# Side-chain swaps in a nanobody against a polymerase beta nucleotidyltransferase domain protein

The starting design is a nanobody modelled against a polymerase beta nucleotidyltransferase domain-containing protein from Pseudomonadota.

Target sequence: MHAALETLTLSPEQLEIIRQILHRHVPQYAVWAFGSRTKGTAKPYSDLDLAVITTREPLPLSVHADLTDAFSESDLPWKVDLADWQLLSEAFRTEIAKHYVVLQKADKTNRLPENPRPPKH

Starting nanobody: QVQLQESGGGLVQPGGSLRLSCAASGSIAGIEILGWYRQPPGKQREWVATITSSGVTDYADSVKGRFAISRDNAKNTVYLQMNDLKPEDTAVYYCNAISPDDESWGQGTQVTVSS

Computed backbone of the complex, before any changes:
Amino acid sequence: MHAALETLTLSPEQLEIIRQILHRHVPQYAVWAFGSRTKGTAKPYSDLDLAVITTREPLPLSVHADLTDAFSESDLPWKVDLADWQLLSEAFRTEIAKHYVVLQKADKTNRLPENPRPPKH
Amino acid sequence: QVQLQESGGGLVQPGGSLRLSCAASGSIAGIEILGWYRQPPGKQREWVATITSSGVTDYADSVKGRFAISRDNAKNTVYLQMNDLKPEDTAVYYCNAISPDDESWGQGTQVTVSS
Repeated sequence: MHAALETLTLSPEQLEIIRQILHRHVPQYAVWAFGSRTKGTAKPYSDLDLAVITTREPLPLSVHADLTDAFSESDLPWKVDLADWQLLSEAFRTEIAKHYVVLQKADKTNRLPENPRPPKH
Repeated sequence: QVQLQESGGGLVQPGGSLRLSCAASGSIAGIEILGWYRQPPGKQREWVATITSSGVTDYADSVKGRFAISRDNAKNTVYLQMNDLKPEDTAVYYCNAISPDDESWGQGTQVTVSS
């Protein structure tokens, strides 16, 4: 069940940091927040749990690493845990689906996850 | 975007049964997660049951052993069989379909359990 953005226990400044990082690194994917920060049970230093909603294949390893590094280097005071939807068990996907907040919708301009191969001579 | 419509709600005595139906405007075979939620009077909407595309089911503790979710992909319909109904089951019941790009809800059907 999709919950309202206002239910996230984040400051407006923290939310802006998160959205800029997500848009820079994974603009083609929807991203959902789940866990304690969506339910009003978060402690001040609770992790932020994010799911990148991959549809056919998991994120390329370089994209996942760059996204992880961007969050680590940010001014956010707590850890951001990234889950890749394609790598999650069916049981865990159903748990996330019970209560989540949409942080990013997929980019309709449809960026390719890989560069086209150069032409051969 | 699938459109969803619930039916089968009504007034029932405690201990009674109802079967809710949720008709979809298109194929549900590819929909990863289908579920039922309910909103009791004056409370927030709460999860009731989930069924996956592979047929795996899960239930809220308050309804385990009394409710059964099922899907009929040939009829594009999701069901909720509700047995041994209690006054605390009184709510508007909503079906829900979740896919990577979309979340769809029905308009809801009222279930009232009253002596």

Numbering runs sequentially along each chain, with no antibody scheme. The nanobody's CDR1 sits against target Trp85 and Arg93, while CDR2 follows the helix bearing target Glu90, Thr94 and Lys98. CDR3 reaches target Trp32 and Ile53, and the framework meets the target's N-terminus.

Every structure and outcome here is computed, with nothing measured in a lab. Each mutant is built from and compared with the incumbent, the best design so far. All swaps are in the nanobody.

## V56I, P100T and D101E

Val56 grazes target Glu90, Pro100 packs against target Ile53 and Thr55, and Asp101 brushes target Ala106. What do these swaps do?

Prediction: The modelled interface improves, making this mutant the incumbent. Ile56 packs on Glu90, Thr100 keeps proline's partners, and Glu101 has no steady contact. The larger residue at 56 may help, but its effect is not isolated.

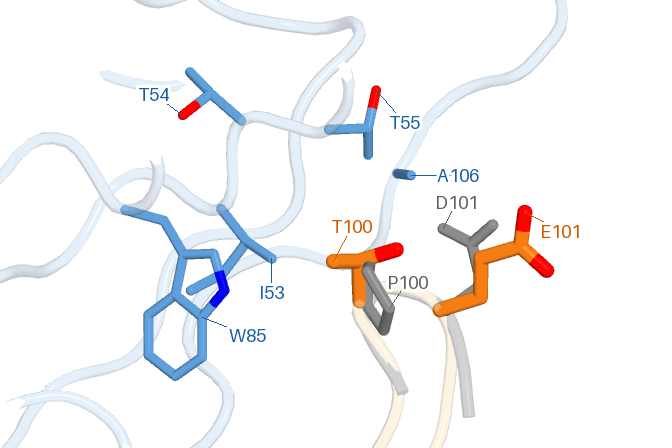
P100T and D101E near target Ile53, Thr55 and Ala106, with old side chains gray, new ones orange and target residues blue. The close-ups each come from a single predicted structure, whose polar contacts are dashed; the description keeps to bonds found in a majority of the models.

## S54K

Ser54 in CDR2 hydrogen-bonds to target Glu90. How does a positive lysine compare?

Prediction: The swap is computed to be unfavorable. Lys54 rests against Glu90 without a hydrogen bond or salt bridge. A short, well-placed hydroxyl seems more useful here than an opposite charge.

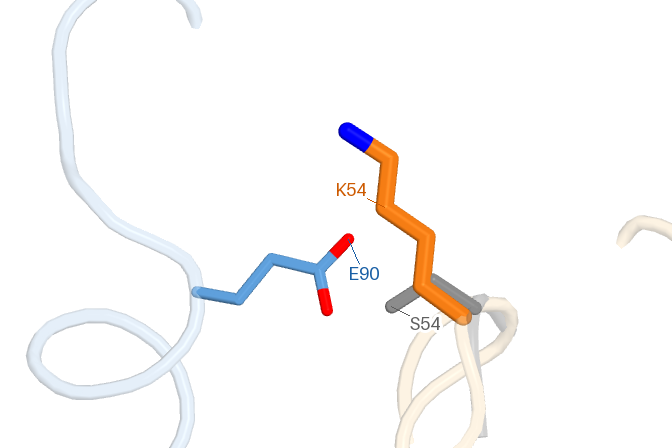
S54K beside target Glu90.

## E32Q, S53N and S54D

Glu32 hydrogen-bonds to target Trp85 and salt-bridges target Arg93, packing on both. Ser53 skims target Glu90, and Ser54 hydrogen-bonds to it. What follows from changing all three?

Prediction: A large predicted loss, with no reliable placement of the nanobody. Glutamine removes the charge facing Arg93, and aspartate puts like charge near Glu90; either could contribute.

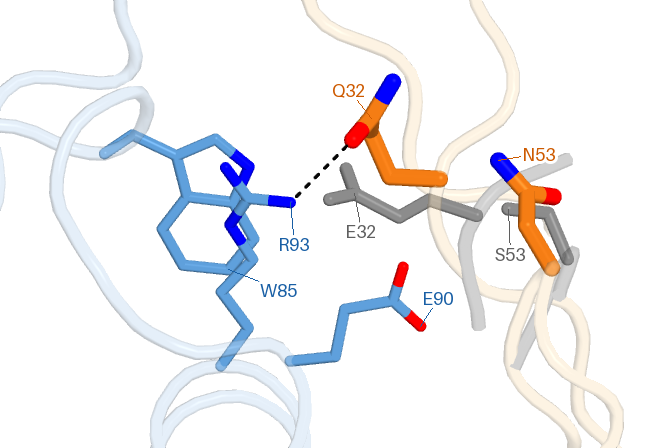
E32Q and S53N with target Trp85, Glu90 and Arg93.

## E32G, I56E and E103D

Glu32 engages target Trp85 and Arg93, and Ile56 packs on target Glu90. Glu103 hydrogen-bonds to target Tyr100 and the backbone of target Met1 and His2. How does this mutant fare?

Prediction: It is computed to be strongly unfavorable, and its docking is too uncertain to assign contacts. Glycine cannot bridge to Arg93, Glu56 may repel Glu90, and Asp103 has less reach.

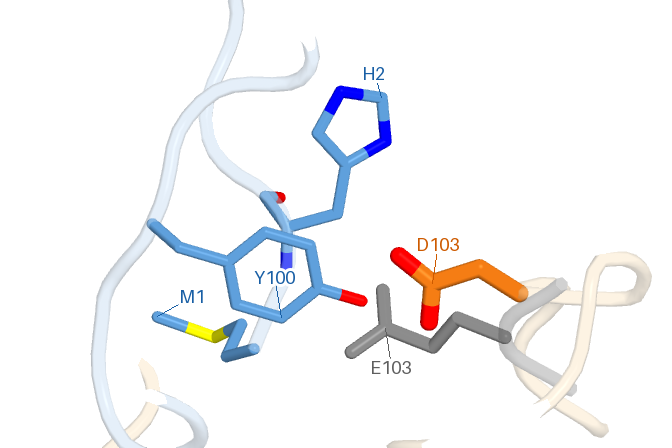
E103D, overlaid on the incumbent's pose, near target Met1, His2 and Tyr100.

## T50H, I56H and S99P

Thr50 packs on target Thr94 and Ile56 on target Glu90, while Ser99 only grazes target Trp32. What happens when all three become rings?

Prediction: The swaps are predicted to boost binding and are carried forward. His50 keeps the Thr94 contact, and His56 loosens from Glu90. Pro99 nestles against target Trp32, Ile53 and Trp85, plausibly filling a hydrophobic patch and stiffening CDR3. Nanobody Ile98 gains packing while Ile33 loses some.

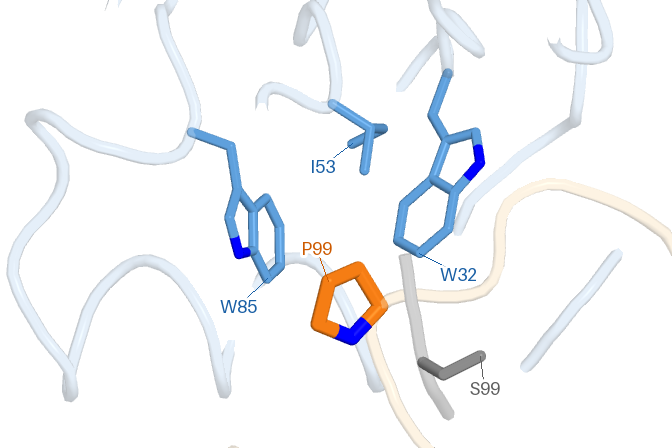
S99P with target Trp32, Ile53 and Trp85.

## E32D, S54H and P99Y

Glu32 bonds to target Trp85 and Arg93, Ser54 bonds to target Glu90, and Pro99 occupies the hydrophobic patch. What is the effect of replacing them?

Prediction: The modelled interface deteriorates. Asp32 loses both bonds, His54 touches Glu90 without hydrogen-bonding, and Tyr99 scarcely reaches target Trp32. Any of these could explain the decline.

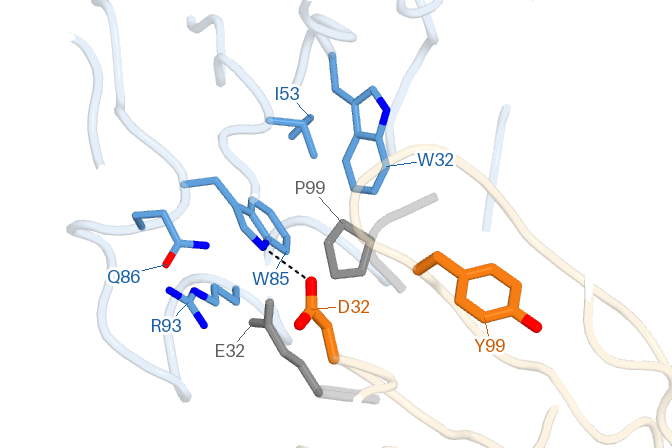
P99Y and E32D among target Trp32, Ile53, Trp85 and Arg93.

## I98L

Ile98 in CDR3 packs against target Trp32, Trp85, Ala97 and Tyr100. Does moving its branch point matter?

Prediction: Leucine is computed to be favorable and joins the incumbent. It keeps those partners except Trp85, which nanobody Ile33 picks up. The two residues may share this nonpolar surface more comfortably.

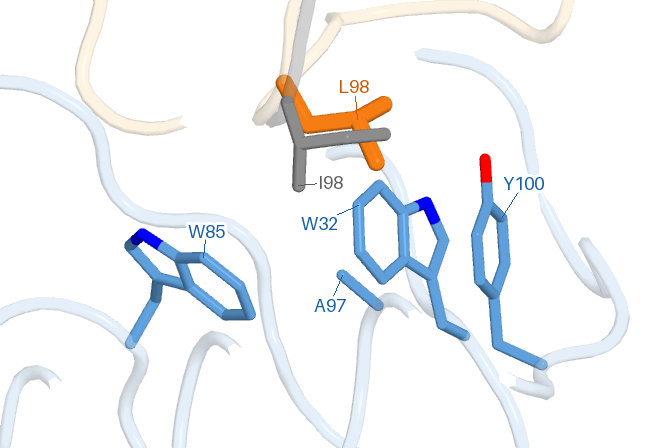
I98L with target Trp32, Trp85, Ala97 and Tyr100.

## E32W, H56I and D102G

Glu32 bonds to target Trp85 and Arg93. His56 lightly touches target Glu90, as Asp102 does target Lys105. What do these replacements bring?

Prediction: They are predicted to diminish binding sharply, leaving no trustworthy pose. Losing the charge at 32 is a plausible cause, though this mutant cannot separate the swaps.

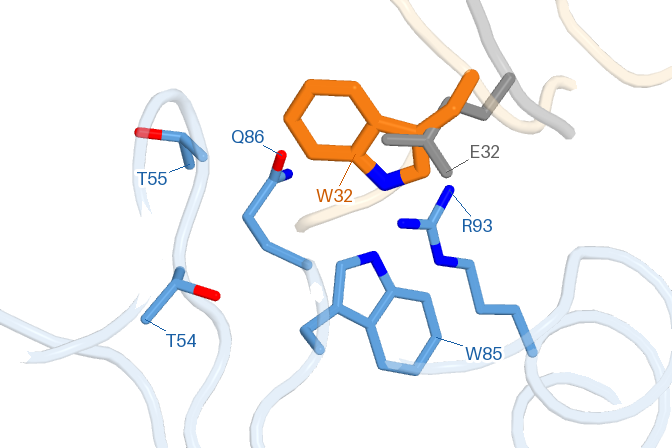
E32W near target Trp85, Gln86 and Arg93.

## E32W, L98I and D102G

Here the same swaps at Glu32 and Asp102 accompany a change to Leu98, which packs on target Trp32, Ala97 and Tyr100. Does the different combination matter?

Prediction: Again there is a large predicted loss and no dependable pose. The two shared swaps come under suspicion, although L98I also undoes a favorable change.

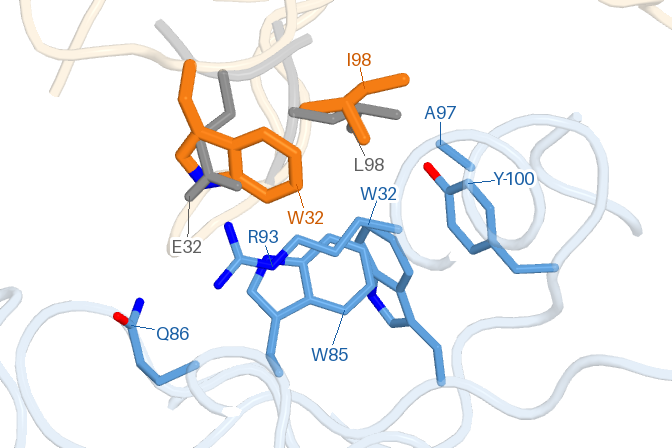
L98I and E32W with target Trp32, Trp85, Arg93 and Tyr100.

## E32W

What happens when tryptophan alone replaces Glu32, the partner of target Trp85 and Arg93?

Prediction: The modelled interface deteriorates greatly. The tryptophan lies against Arg93 but makes neither the salt bridge nor the hydrogen bond. Nanobody Glu101 also loses a backbone bond to target Ala106. Aromatic packing appears to be a poor substitute for a carboxylate here.

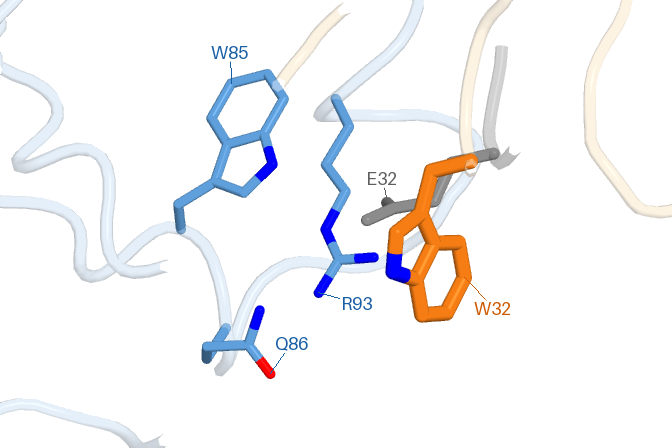
E32W beside target Trp85, Gln86 and Arg93.

## T52N, P99S and E101D

Thr52 packs on and hydrogen-bonds to target Glu90, and Pro99 sits in the hydrophobic patch. Glu101 now salt-bridges target Lys108 and pairs backbones with target Ala106. How do these polar substitutes perform?

Prediction: Together they are computed to be very unfavorable. Asn52 keeps only the hydrogen bond, Ser99 has no lasting contact, and Asp101 barely reaches Lys108. Lost packing and shorter reach probably both count.

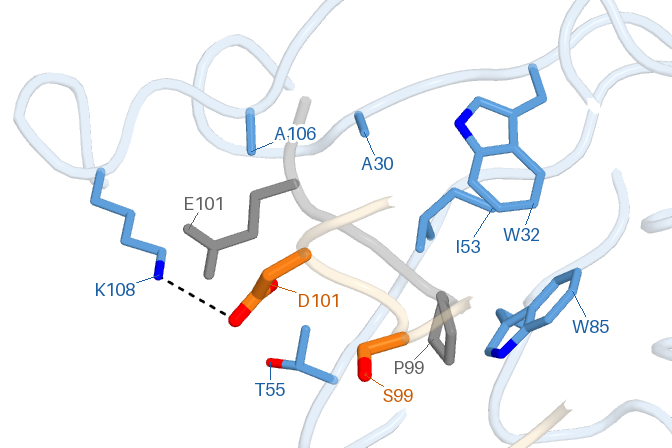
E101D and P99S with target Trp32, Ile53, Trp85, Ala106 and Lys108.

## H50T

His50 packs on target Thr94. What does restoring the original threonine do?

Prediction: It is predicted to diminish binding. Thr50 makes no steady contact, although it did in the starting design. In the current setting, the larger ring seems better able to span the gap.

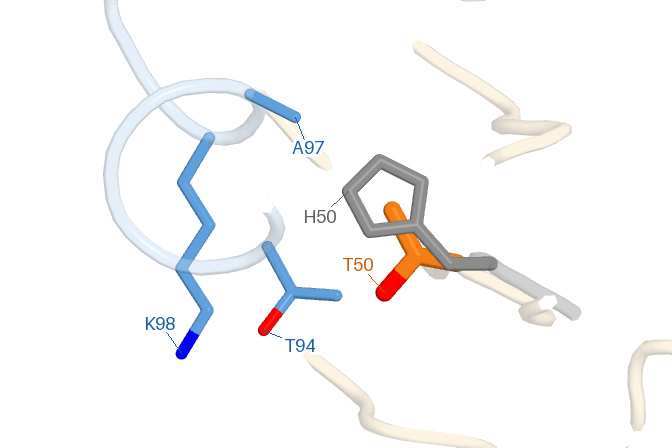
H50T near target Thr94, Ala97 and Lys98.

## P99Y

Pro99 packs against target Trp32, Ile53 and Trp85. How does an aromatic ring do on its own?

Prediction: The result is a predicted loss. Tyr99 merely brushes Trp32, and nanobody Glu101 and Glu103 lose contacts too. Proline's compact shape and backbone restraint probably matter more than size.

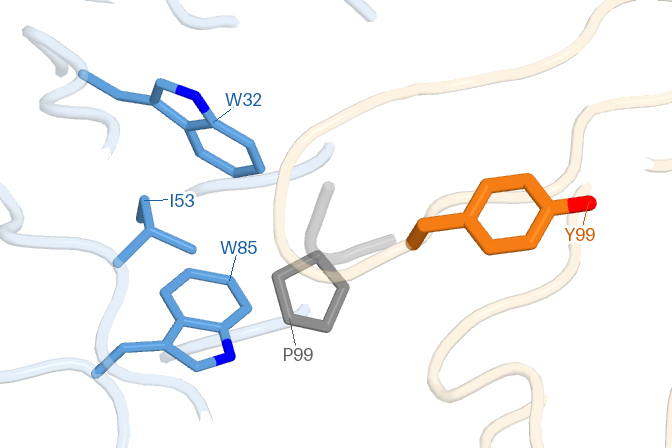
P99Y with target Trp32, Ile53 and Trp85.

## N96I, L98I and E103W

Asn96 grazes target Tyr100, Leu98 packs on target Trp32, Ala97 and Tyr100, and Glu103 rests on target Val102. What does a more hydrophobic CDR3 achieve?

Prediction: The modelled interface deteriorates severely, and the nanobody shifts. Ile96 still only grazes Tyr100, Ile98 trades Tyr100 for target Trp85, and Trp103 finds no steady partner. Nanobody Glu101 loses its bonds to target Ala106 and Lys108, suggesting a disturbed loop.

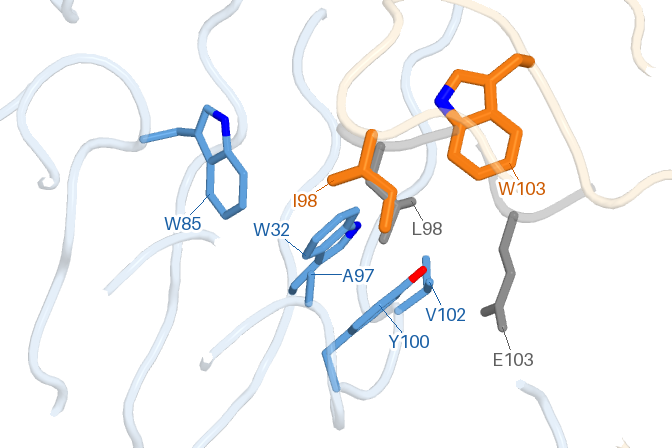
L98I and E103W among target Trp32, Trp85, Tyr100 and Val102.

## E32D, H50T and T100A

Glu32 bonds to target Trp85 and Arg93, and His50 packs on target Thr94. Thr100 now only skims target Ala30, Trp32 and Ile53. What comes of shrinking all three?

Prediction: The mutant is computed to be unfavorable. Asp32 keeps both bonds this time, and Ala100 skims the same residues. Thr50 hardly touches Thr94, so H50T, unfavorable alone, may account for the result.

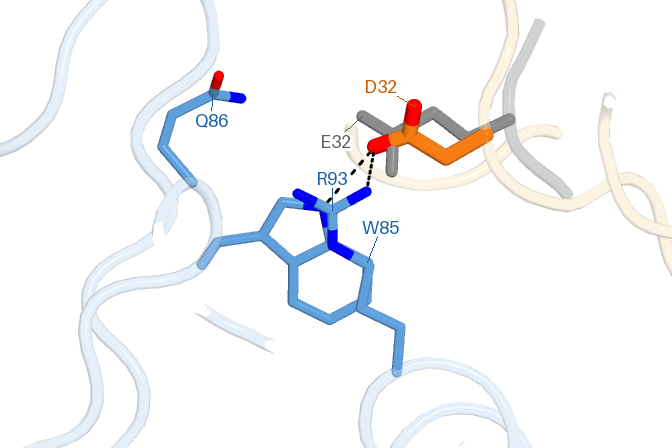
E32D with target Trp85, Gln86 and Arg93.

## H56Y, D58E and L98M

His56 grazes target Glu90, Asp58 salt-bridges target Lys98 near the like-charged target Glu95, and Leu98 packs on target Trp32, Ala97 and Tyr100. What do longer side chains offer?

Prediction: Predicted binding falls steeply. Yet Tyr56 packs on Glu90 and target Thr94, Glu58 adds a hydrogen bond to Thr94, and Met98 keeps leucine's partners. These contacts do not explain the drop, though nanobody Tyr37 and Glu101 lose hydrogen bonds to the target's backbone.

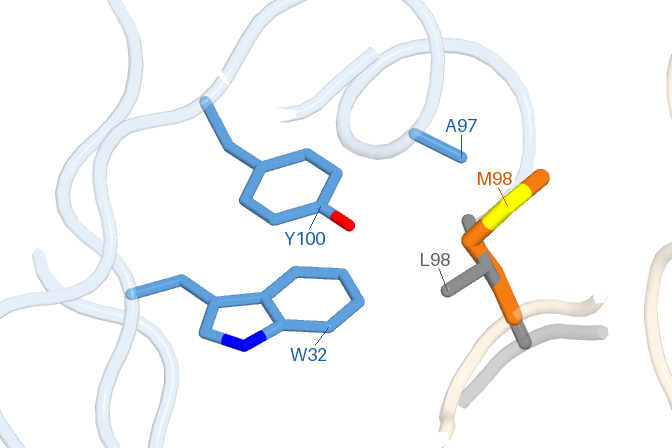
L98M with target Trp32, Ala97 and Tyr100.

## T100L

Thr100 lightly touches target Ala30, Trp32 and Ile53. How does leucine fare there?

Prediction: A large predicted loss follows. Leu100 makes no steady contact. Losing such light touches hardly explains the size of the effect; a change in loop shape is one possibility.

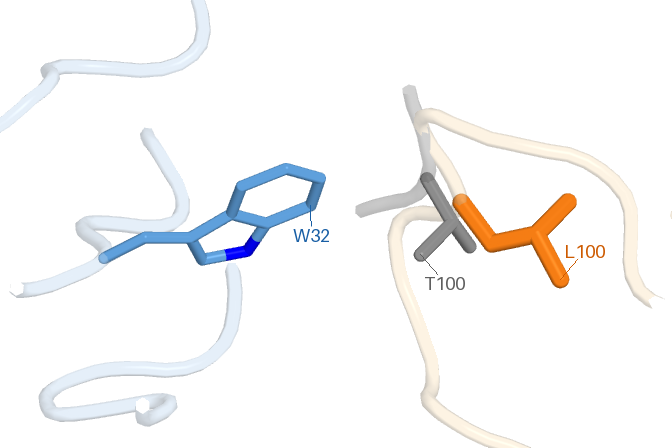
T100L near target Trp32.

## The final design

The I98L mutant remains the incumbent and is the best design overall. It differs from the start by T50H, V56H, I98L, S99P, P100T and D101E, giving a large predicted gain and a confidently modelled interface.

Final nanobody: QVQLQESGGGLVQPGGSLRLSCAASGSIAGIEILGWYRQPPGKQREWVAHITSSGHTDYADSVKGRFAISRDNAKNTVYLQMNDLKPEDTAVYYCNALPTEDESWGQGTQVTVSS

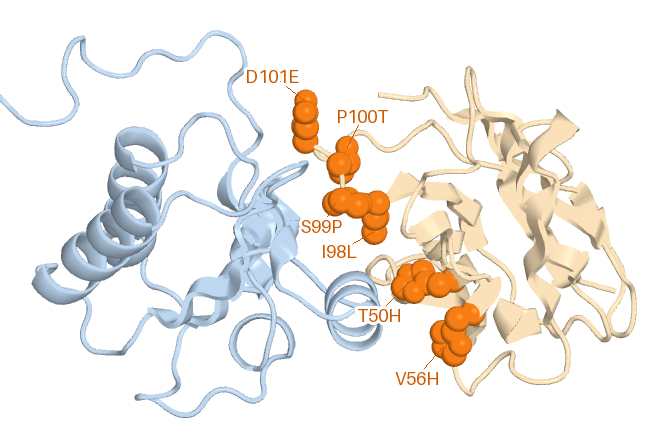
The final complex, with the target pale blue, the nanobody pale orange and side chains that differ from the start as orange spheres.

## What this target wants

The predictions favor glutamate at nanobody position 32, bonding to target Trp85 and Arg93. Every mutant that replaces it fares worse, though only tryptophan is tried alone. Across target Trp32, Ile53, Trp85, Ala97 and Tyr100, they favor fitted nonpolar side chains: Leu98 and Pro99, supported by Ile33.

Along the target helix, the preferred design places His50 against Thr94, the small hydroxyl residues Thr52 and Ser54 against Glu90, and Asp58 against Lys98. Its Glu101 reaches target Lys108, and its Tyr37 bonds to the backbone of target Ala97. The preferences at 37, 52, 58 and 101 are less certain, since no single swap tests them.

The predictions argue against tryptophan at 32, threonine at 50, lysine at 54, tyrosine at 99 and leucine at 100. Added bulk or an opposite charge offers no assured gain, especially when it displaces a well-placed hydrogen bond or salt bridge.